# A nanobody against the helix and strand edge of an alkaline-shock protein

A phenylalanine stands out from a helix of the target, an alkaline-shock protein from Chloroflexota, with glutamates and lysines around it. This helix, a nearby strand and the adjoining loops made up the site for a designed nanobody. All structures and changes in binding described here came from prediction, not from experiment.

Target sequence: MDNYHRGIETRLVDDQIVIDLYVVIEYGTRISEVAQNVMECVKFNVEKALGMPVAEVNVHVQGLRVSNKG

Starting nanobody: EVQLVESGGGLVQAGGSLRLSCAASGFTGEIITMTWYRQAPGKEREWVAAINSGGETAYADSVKGRFTISRDNSKNTVYLQMNSLKPEDTAVYYCNVGQIATEGRMRRYWGQGTQVTVSS

In silico complex, binder last:
């Protein structure tokens, strides 16, 4: 029902936050740009919400998607 | 080879101001989200303020209205302007940044800290 829980996993390890992200990348997209934008969003918002440093953010590419727009 | 150098700390009277700087060097790309934390003796490290690459800012409730975070991307430097300082602001202030590693992981970097002491 809530797809966000399936794409983001958060663990507290030794009082440090570790986040795993599972993403599908649009075919032709630079993986480094997607990873940078997602990791920044996660670091910024999770640290803001929890007041604790994020020790790791890991991006797992699940697959590639071909855009339906030519 | 990545280095974060904090500066601008010192001793100041309550009600005074300080401006902290954190200069980042040795990166091959953009620094993502730069964050200030502080740690007072005997206490846990506390999140203070953050600024992302687009300039969006956030502050802890304890410092809102008194502290202002900003960044100069041309110098890879983040600043923390601290006004109306209180003895409770006494701490070592740490700069923290993220950098994308080649394997799809964010590497976290900390500076060594700068001491801020606010006397009553």
């Amino acid at each position: 029902m809530d797809n966000y829980h399936r794409g983001i996993e958060t663990r507290l390890v030794d009082d440090q936050i570790v986040i795993d992200l599972y993403v599908v990348i649009e075919y032709g997209t630079r993986i480094s740009e997607v990873a940078q934008n997602v990791m920044e969003c996660v670091k910024f918002n999770v640290e803001k919400a929890l007041g604790m440093p994020v020790a790791e953010v890991n991006v797992h590419v699940q697959g590639l998607r071909v855009s339906n727009k030519g | 080879e990545v280095q974060l150098v904090e500066s601008g700390g010192g001793l100041v009277q309550a009600g005074g101001s300080l401006r902290l700087s954190c200069a980042a060097s040795g990166f091959t790309g953009e620094i993502i989200t730069m964050t200030w934390y502080r740690q007072a003796p005997g206490k846990e490290r506390e999140w203070v303020a953050a600024i992302n690459s687009g300039g969006e800012t956030a502050y802890a409730d304890s410092v809102k209205g008194r502290f202002t975070i900003s960044r100069d991307n041309s110098k890879n430097t983040v600043y923390l302007q601290m006004n109306s300082l209180k003895p409770e602001d006494t701490a070592v202030y740490y700069c923290n940044v993220g950098q994308i590693a080649t394997e799809g992981r964010m590497r976290r970097y900390w500076g060594q800290g700068t001491q801020v002491t606010v006397s009553s």

Numbering runs sequentially along each chain and follows no antibody scheme. Every replacement was in the nanobody, and each mutant was built on, and compared with, the running best.

## CDR1 and CDR3 near the helix

Ile32Leu was predicted to be harmful. In CDR1, Ile32 had rested against the target's Met39 and Glu40, whereas the mutant could not be placed reliably on the target. Leucine is just as greasy but branches farther from the backbone, so shape may have mattered.

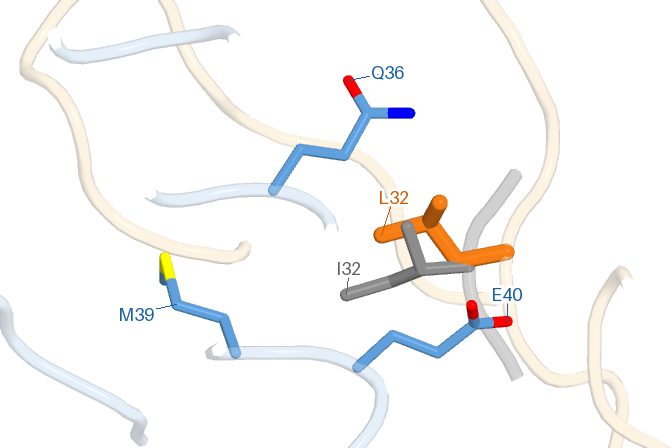
Ile32Leu beside the target's Gln36, Met39 and Glu40, with the old side chain gray, the new one orange and target residues blue. Here and below, any dashes link polar atoms that lie close in one sampled model; the discussion ignores those that don't recur across predictions.

Ile100Met, in CDR3, was also predicted to be harmful. Isoleucine had touched the target's Gln36 and Met39. With the longer, more flexible methionine, the model of the complex became too uncertain to show why.

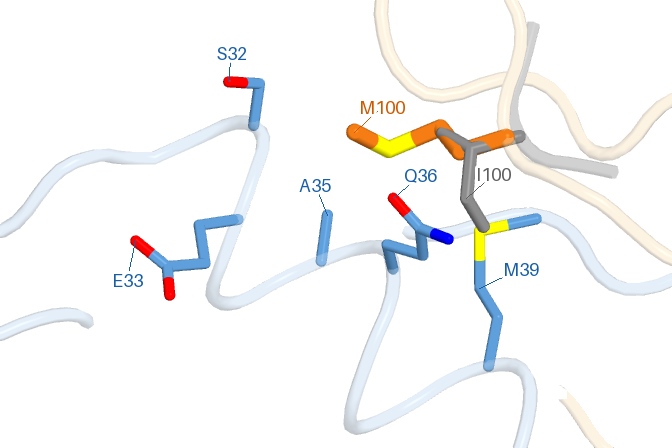
Ile100Met with the target's Ser32, Glu33, Ala35, Gln36 and Met39.

Gln99Ala/Glu103Pro was predicted to be helpful and became the running best. Neither CDR3 position held a lasting contact with the target, before or after. Elsewhere, the nanobody's Arg108 gained backbone hydrogen bonding with the target's Ala55 and framework Arg45 met the target's Pro53, while CDR1's Thr33 lost its bonds to the target's Glu40. Proline restricts a backbone and may have helped shape the loop, but neither replacement was tested alone.

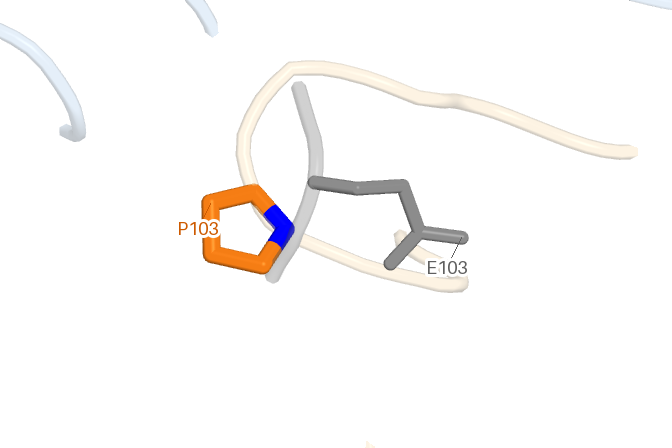
Glu103Pro, with no target residue near enough to be drawn.

## From the helix across to the strand

Ser53Arg, in CDR2, was predicted to be helpful and was carried forward too. Serine had hydrogen-bonded to the target's Glu40 through both side chain and backbone. Arginine kept the backbone bond, formed a salt bridge with Glu40 and reached on to hydrogen-bond with the target's Gln36 and Asn37. A long, positive hydrogen-bond donor seemed well matched to this patch of acid and amides.

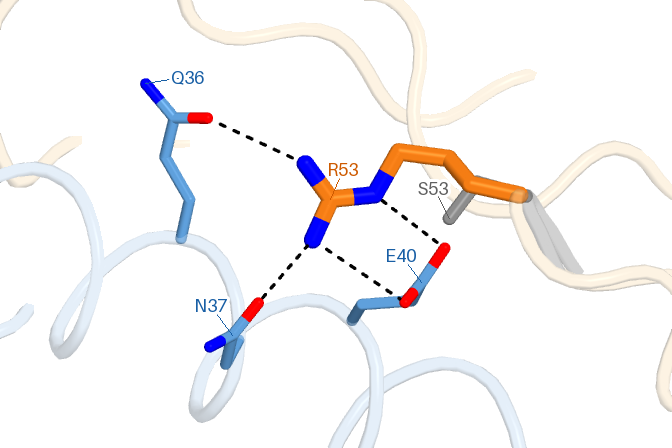
Ser53Arg with the target's Gln36, Asn37 and Glu40.

The prediction for Ile32Lys/Arg108Tyr was that it would be very harmful. Lys32 hydrogen-bonded to the target's Gln36 but gave up isoleucine's contact with Met39. In CDR3, Tyr108 lay against the target's Lys43, Ala55 and Glu56, without arginine's hydrogen bond to Gln16 or the backbone pairing with Ala55. The nanobody's Glu44 also came near the target's Asp15, a like charge. Either replacement could have been responsible.

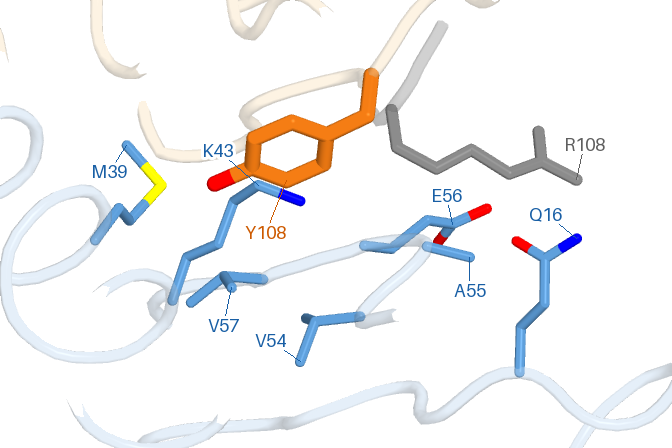
Arg108Tyr among the target's Gln16, Met39, Lys43, Val54, Ala55, Glu56 and Val57.

Asn52Leu/Gly104Phe was predicted to be harmful. In CDR2, Leu52 touched the target's Glu40 and Phe44, as asparagine had. In CDR3, Phe104 kept glycine's backbone pairing with the target's Val59 and added contact with its Ile31, Ala35, Val59 and Val61. Extra hydrophobic contact was thus no guarantee of improvement, though this mutant alone could not separate the two replacements.

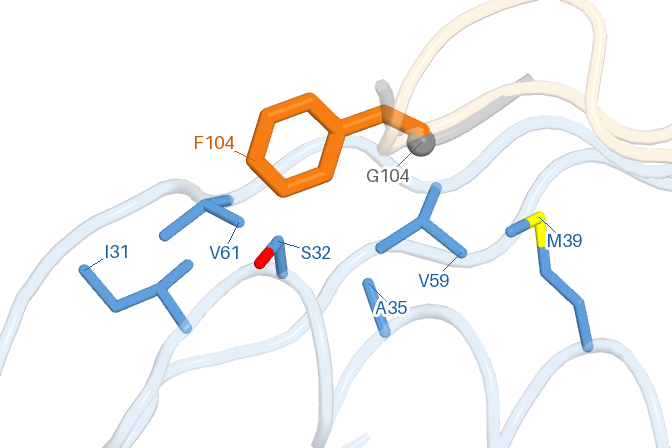
Gly104Phe with the target's Ile31, Ser32, Ala35, Met39, Val59 and Val61.

## Around the target's Lys43 and Phe44

Thr33Ile was predicted to be very harmful. This CDR1 threonine had hydrogen-bonded to the backbone of the target's Glu40 and touched Lys43 and Phe44. Isoleucine touched the same residues but had no hydroxyl to offer, and the nanobody's Thr35 lost its hydrogen bonds to the target's Lys43 and Glu47. A larger, nonpolar group probably disturbed this polar network.

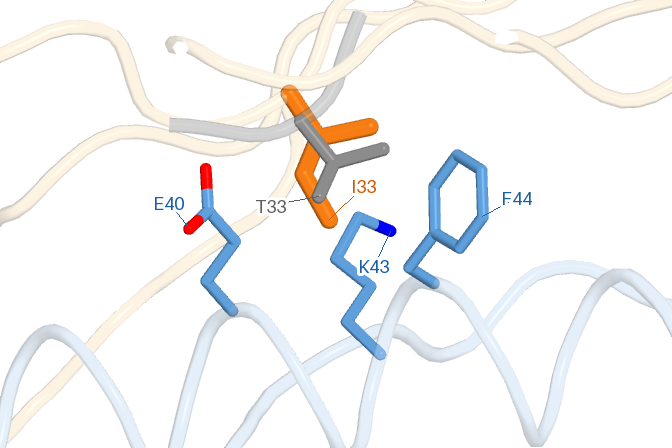
Thr33Ile against the target's Glu40, Lys43 and Phe44.

Gly98Tyr, too, came out as very harmful in the prediction. The CDR3 glycine had only grazed the target's Lys43, and the mutant had no dependable bound arrangement. There may have been no room for a ring, or the loop may have needed glycine's flexibility.

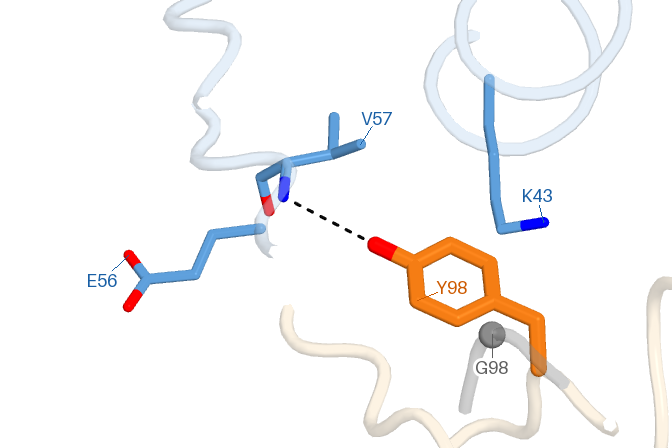
Gly98Tyr near the target's Lys43, Glu56 and Val57.

Asn52Gly was predicted to be very harmful. Asparagine had leaned on the target's Glu40 and Phe44, which glycine scarcely reached. Removing the side chain likely left part of the aromatic ring uncovered and may have loosened CDR2.

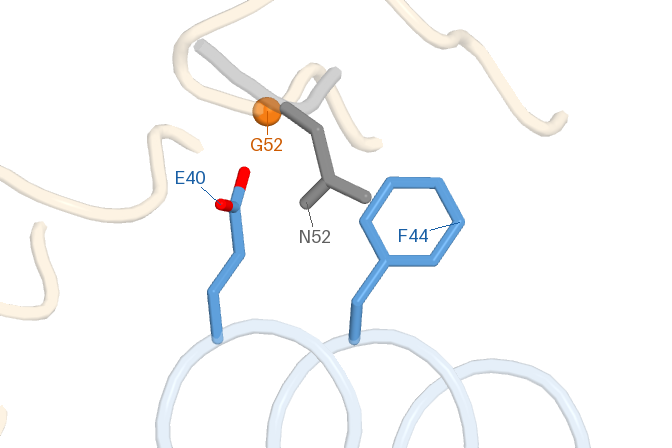
Asn52Gly beside the target's Glu40 and Phe44.

For Asn96Ser, the predicted effect was harmful. At the base of CDR3, asparagine had hydrogen-bonded to the target's Lys43, while serine made no persistent contact and was presumably too short. The nanobody's Thr33 picked up a hydrogen bond to that lysine, but this evidently did not compensate.

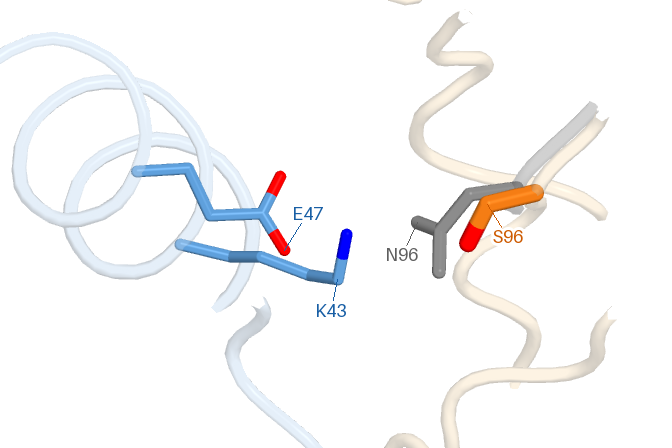
Asn96Ser with the target's Lys43 and Glu47.

## Around the target's Glu40

Arg53Glu was predicted to be very harmful. Arginine had engaged the target's Gln36, Asn37 and Glu40, and with glutamate no convincing complex emerged. Repulsion is a likely reason, since an acid now stood where the partner of the target's Glu40 had been.

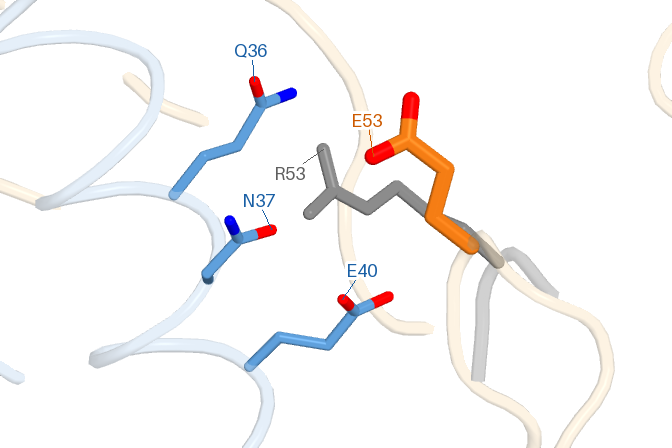
Arg53Glu with the target's Gln36, Asn37 and Glu40.

Thr33Ile/Val97Lys was likewise predicted to be very harmful. Thr33 had bonded to the backbone of the target's Glu40, and Val97 in CDR3 had just brushed the target's Lys43. The mutant's position on the target was uncertain. Thr33Ile had already been very harmful alone, so the result said little about Lys97 beyond its failure to rescue the design.

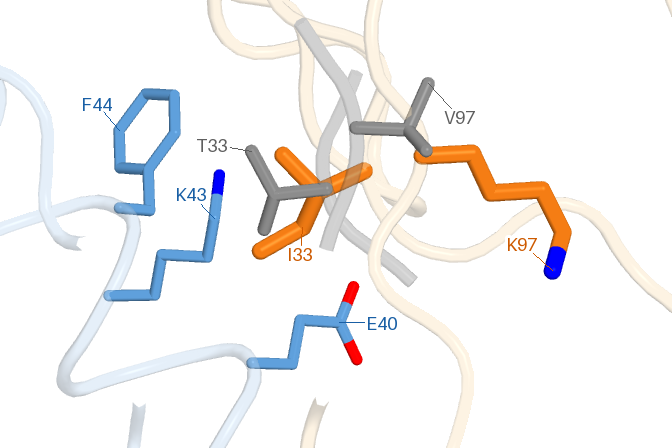
Thr33Ile/Val97Lys near the target's Glu40, Lys43 and Phe44.

A very harmful effect was predicted for Arg53Ile/Ala58Asp, and the mutant gave no trustworthy pose. Isoleucine could not reproduce arginine's salt bridge or side-chain hydrogen bonds. Aspartate put a charge where CDR2's small Ala58 had fitted against the target's Phe44 and Lys48. Both could have been costly, but their shares were unknown.

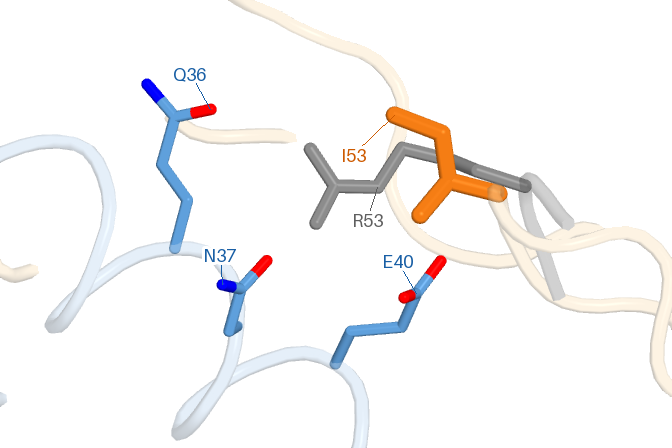
Arg53Ile, laid onto the earlier design's pose, with the target's Gln36, Asn37 and Glu40.

## CDR3 along the strand and helix

Arg108Ser was predicted to be helpful and became the running best. Arginine had reached out to the target's Gln16. Serine kept the backbone pairing with the target's Ala55 and added hydrogen bonds to the backbone of Val54 and Ala55, while framework Trp110 came into contact with Gln16. A short hydroxyl side chain apparently suited this exposed main chain, outweighing the loss of some CDR1 contacts with the helix.

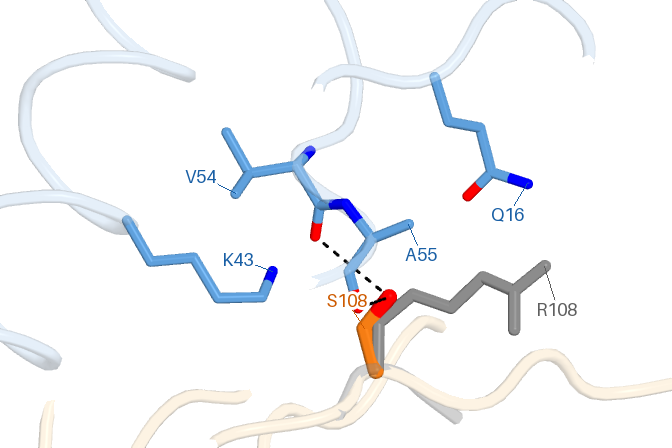
Arg108Ser with the target's Gln16, Lys43, Val54 and Ala55.

Gly104Phe, now alone, was predicted to be harmless but no improvement, so glycine stayed. Backbone pairing with the target's Val59 survived, and the ring touched the target's Ile31, Ser32, Ala35, Val59 and Val61. Meanwhile the nanobody's Arg105 gained a hydrogen bond to the target's Asn58, and Arg53 lost its bond to the target's Gln36. The result cast suspicion on Leu52 in the earlier double mutant, although position 108 had changed since then.

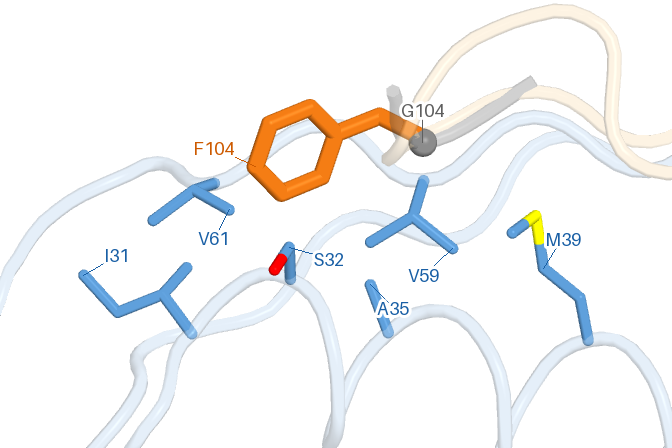
Gly104Phe among the target's Ile31, Ser32, Ala35, Met39, Val59 and Val61.

Ile100Thr was predicted to be harmless, with no clear gain, and was not kept. Isoleucine had rested on the target's Gln36, whereas threonine only skimmed Gln36 and Met39. The nanobody's Glu30 and Ile32 took up contact with Gln36 as Arg53 let go. Threonine shares isoleucine's branching next to the backbone and methionine does not, so compact shape may have mattered more than greasiness.

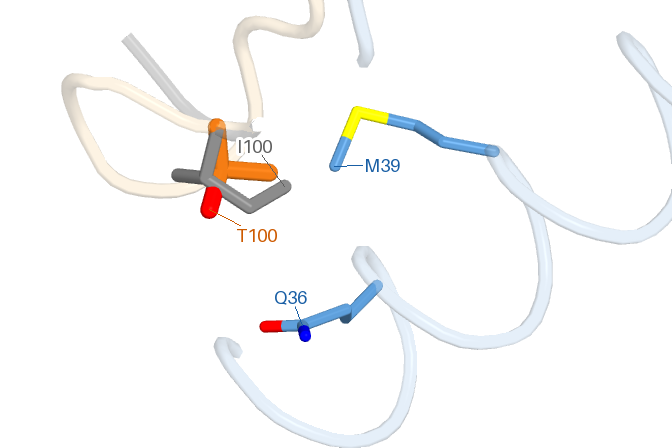
Ile100Thr beside the target's Gln36 and Met39.

## The whole interface

The best design overall carried Ser53Arg/Gln99Ala/Glu103Pro/Arg108Ser. It was predicted to bind far better than the starting nanobody, and its interface was modelled with confidence.

Final nanobody: EVQLVESGGGLVQAGGSLRLSCAASGFTGEIITMTWYRQAPGKEREWVAAINRGGETAYADSVKGRFTISRDNSKNTVYLQMNSLKPEDTAVYYCNVGAIATPGRMRSYWGQGTQVTVSS

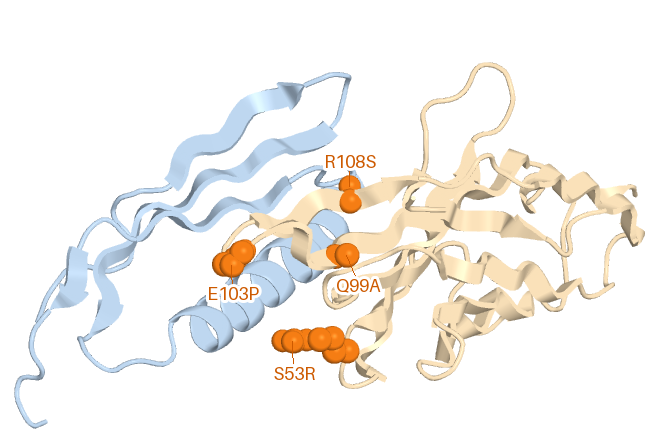
The final complex, with the target pale blue, the nanobody pale orange and the side chains that differ from the start as orange spheres.

On the helix, the predictions favored a long, positive donor at nanobody position 53, facing the target's Gln36, Asn37 and Glu40. The target's Lys43 and Glu47 were met by neutral polar groups of sufficient reach: the nanobody's Asn96 for the former, Thr35 and Tyr37 for the latter. The target's Phe44 was covered by the nanobody's Ala50, Asn52, Glu56 and Ala58, of which Asn52 was sensitive to losing its side chain.

Along the strand and adjoining loop, the favored design paired backbone with backbone, joining nanobody positions 104, 106 and 108 to the target's Val59, Val57 and Ala55. A small hydroxyl side chain was preferred at 108, and a ring at 104 added no net benefit. The nanobody's Met106, Trp47 and Trp110, never varied, supplied nonpolar contact with the target's Met39, Lys48 and Pro53 respectively.

The predictions favored keeping the nanobody's Ile32, Thr33 and Gly98, the Ala99/Pro103 pair, and a compact, branched residue at 100. They argued against an acid facing the target's Glu40, leucine at nanobody position 32, a larger nonpolar group at 33, a bulky ring at 98, methionine at 100, and shortening the asparagines at 52 and 96.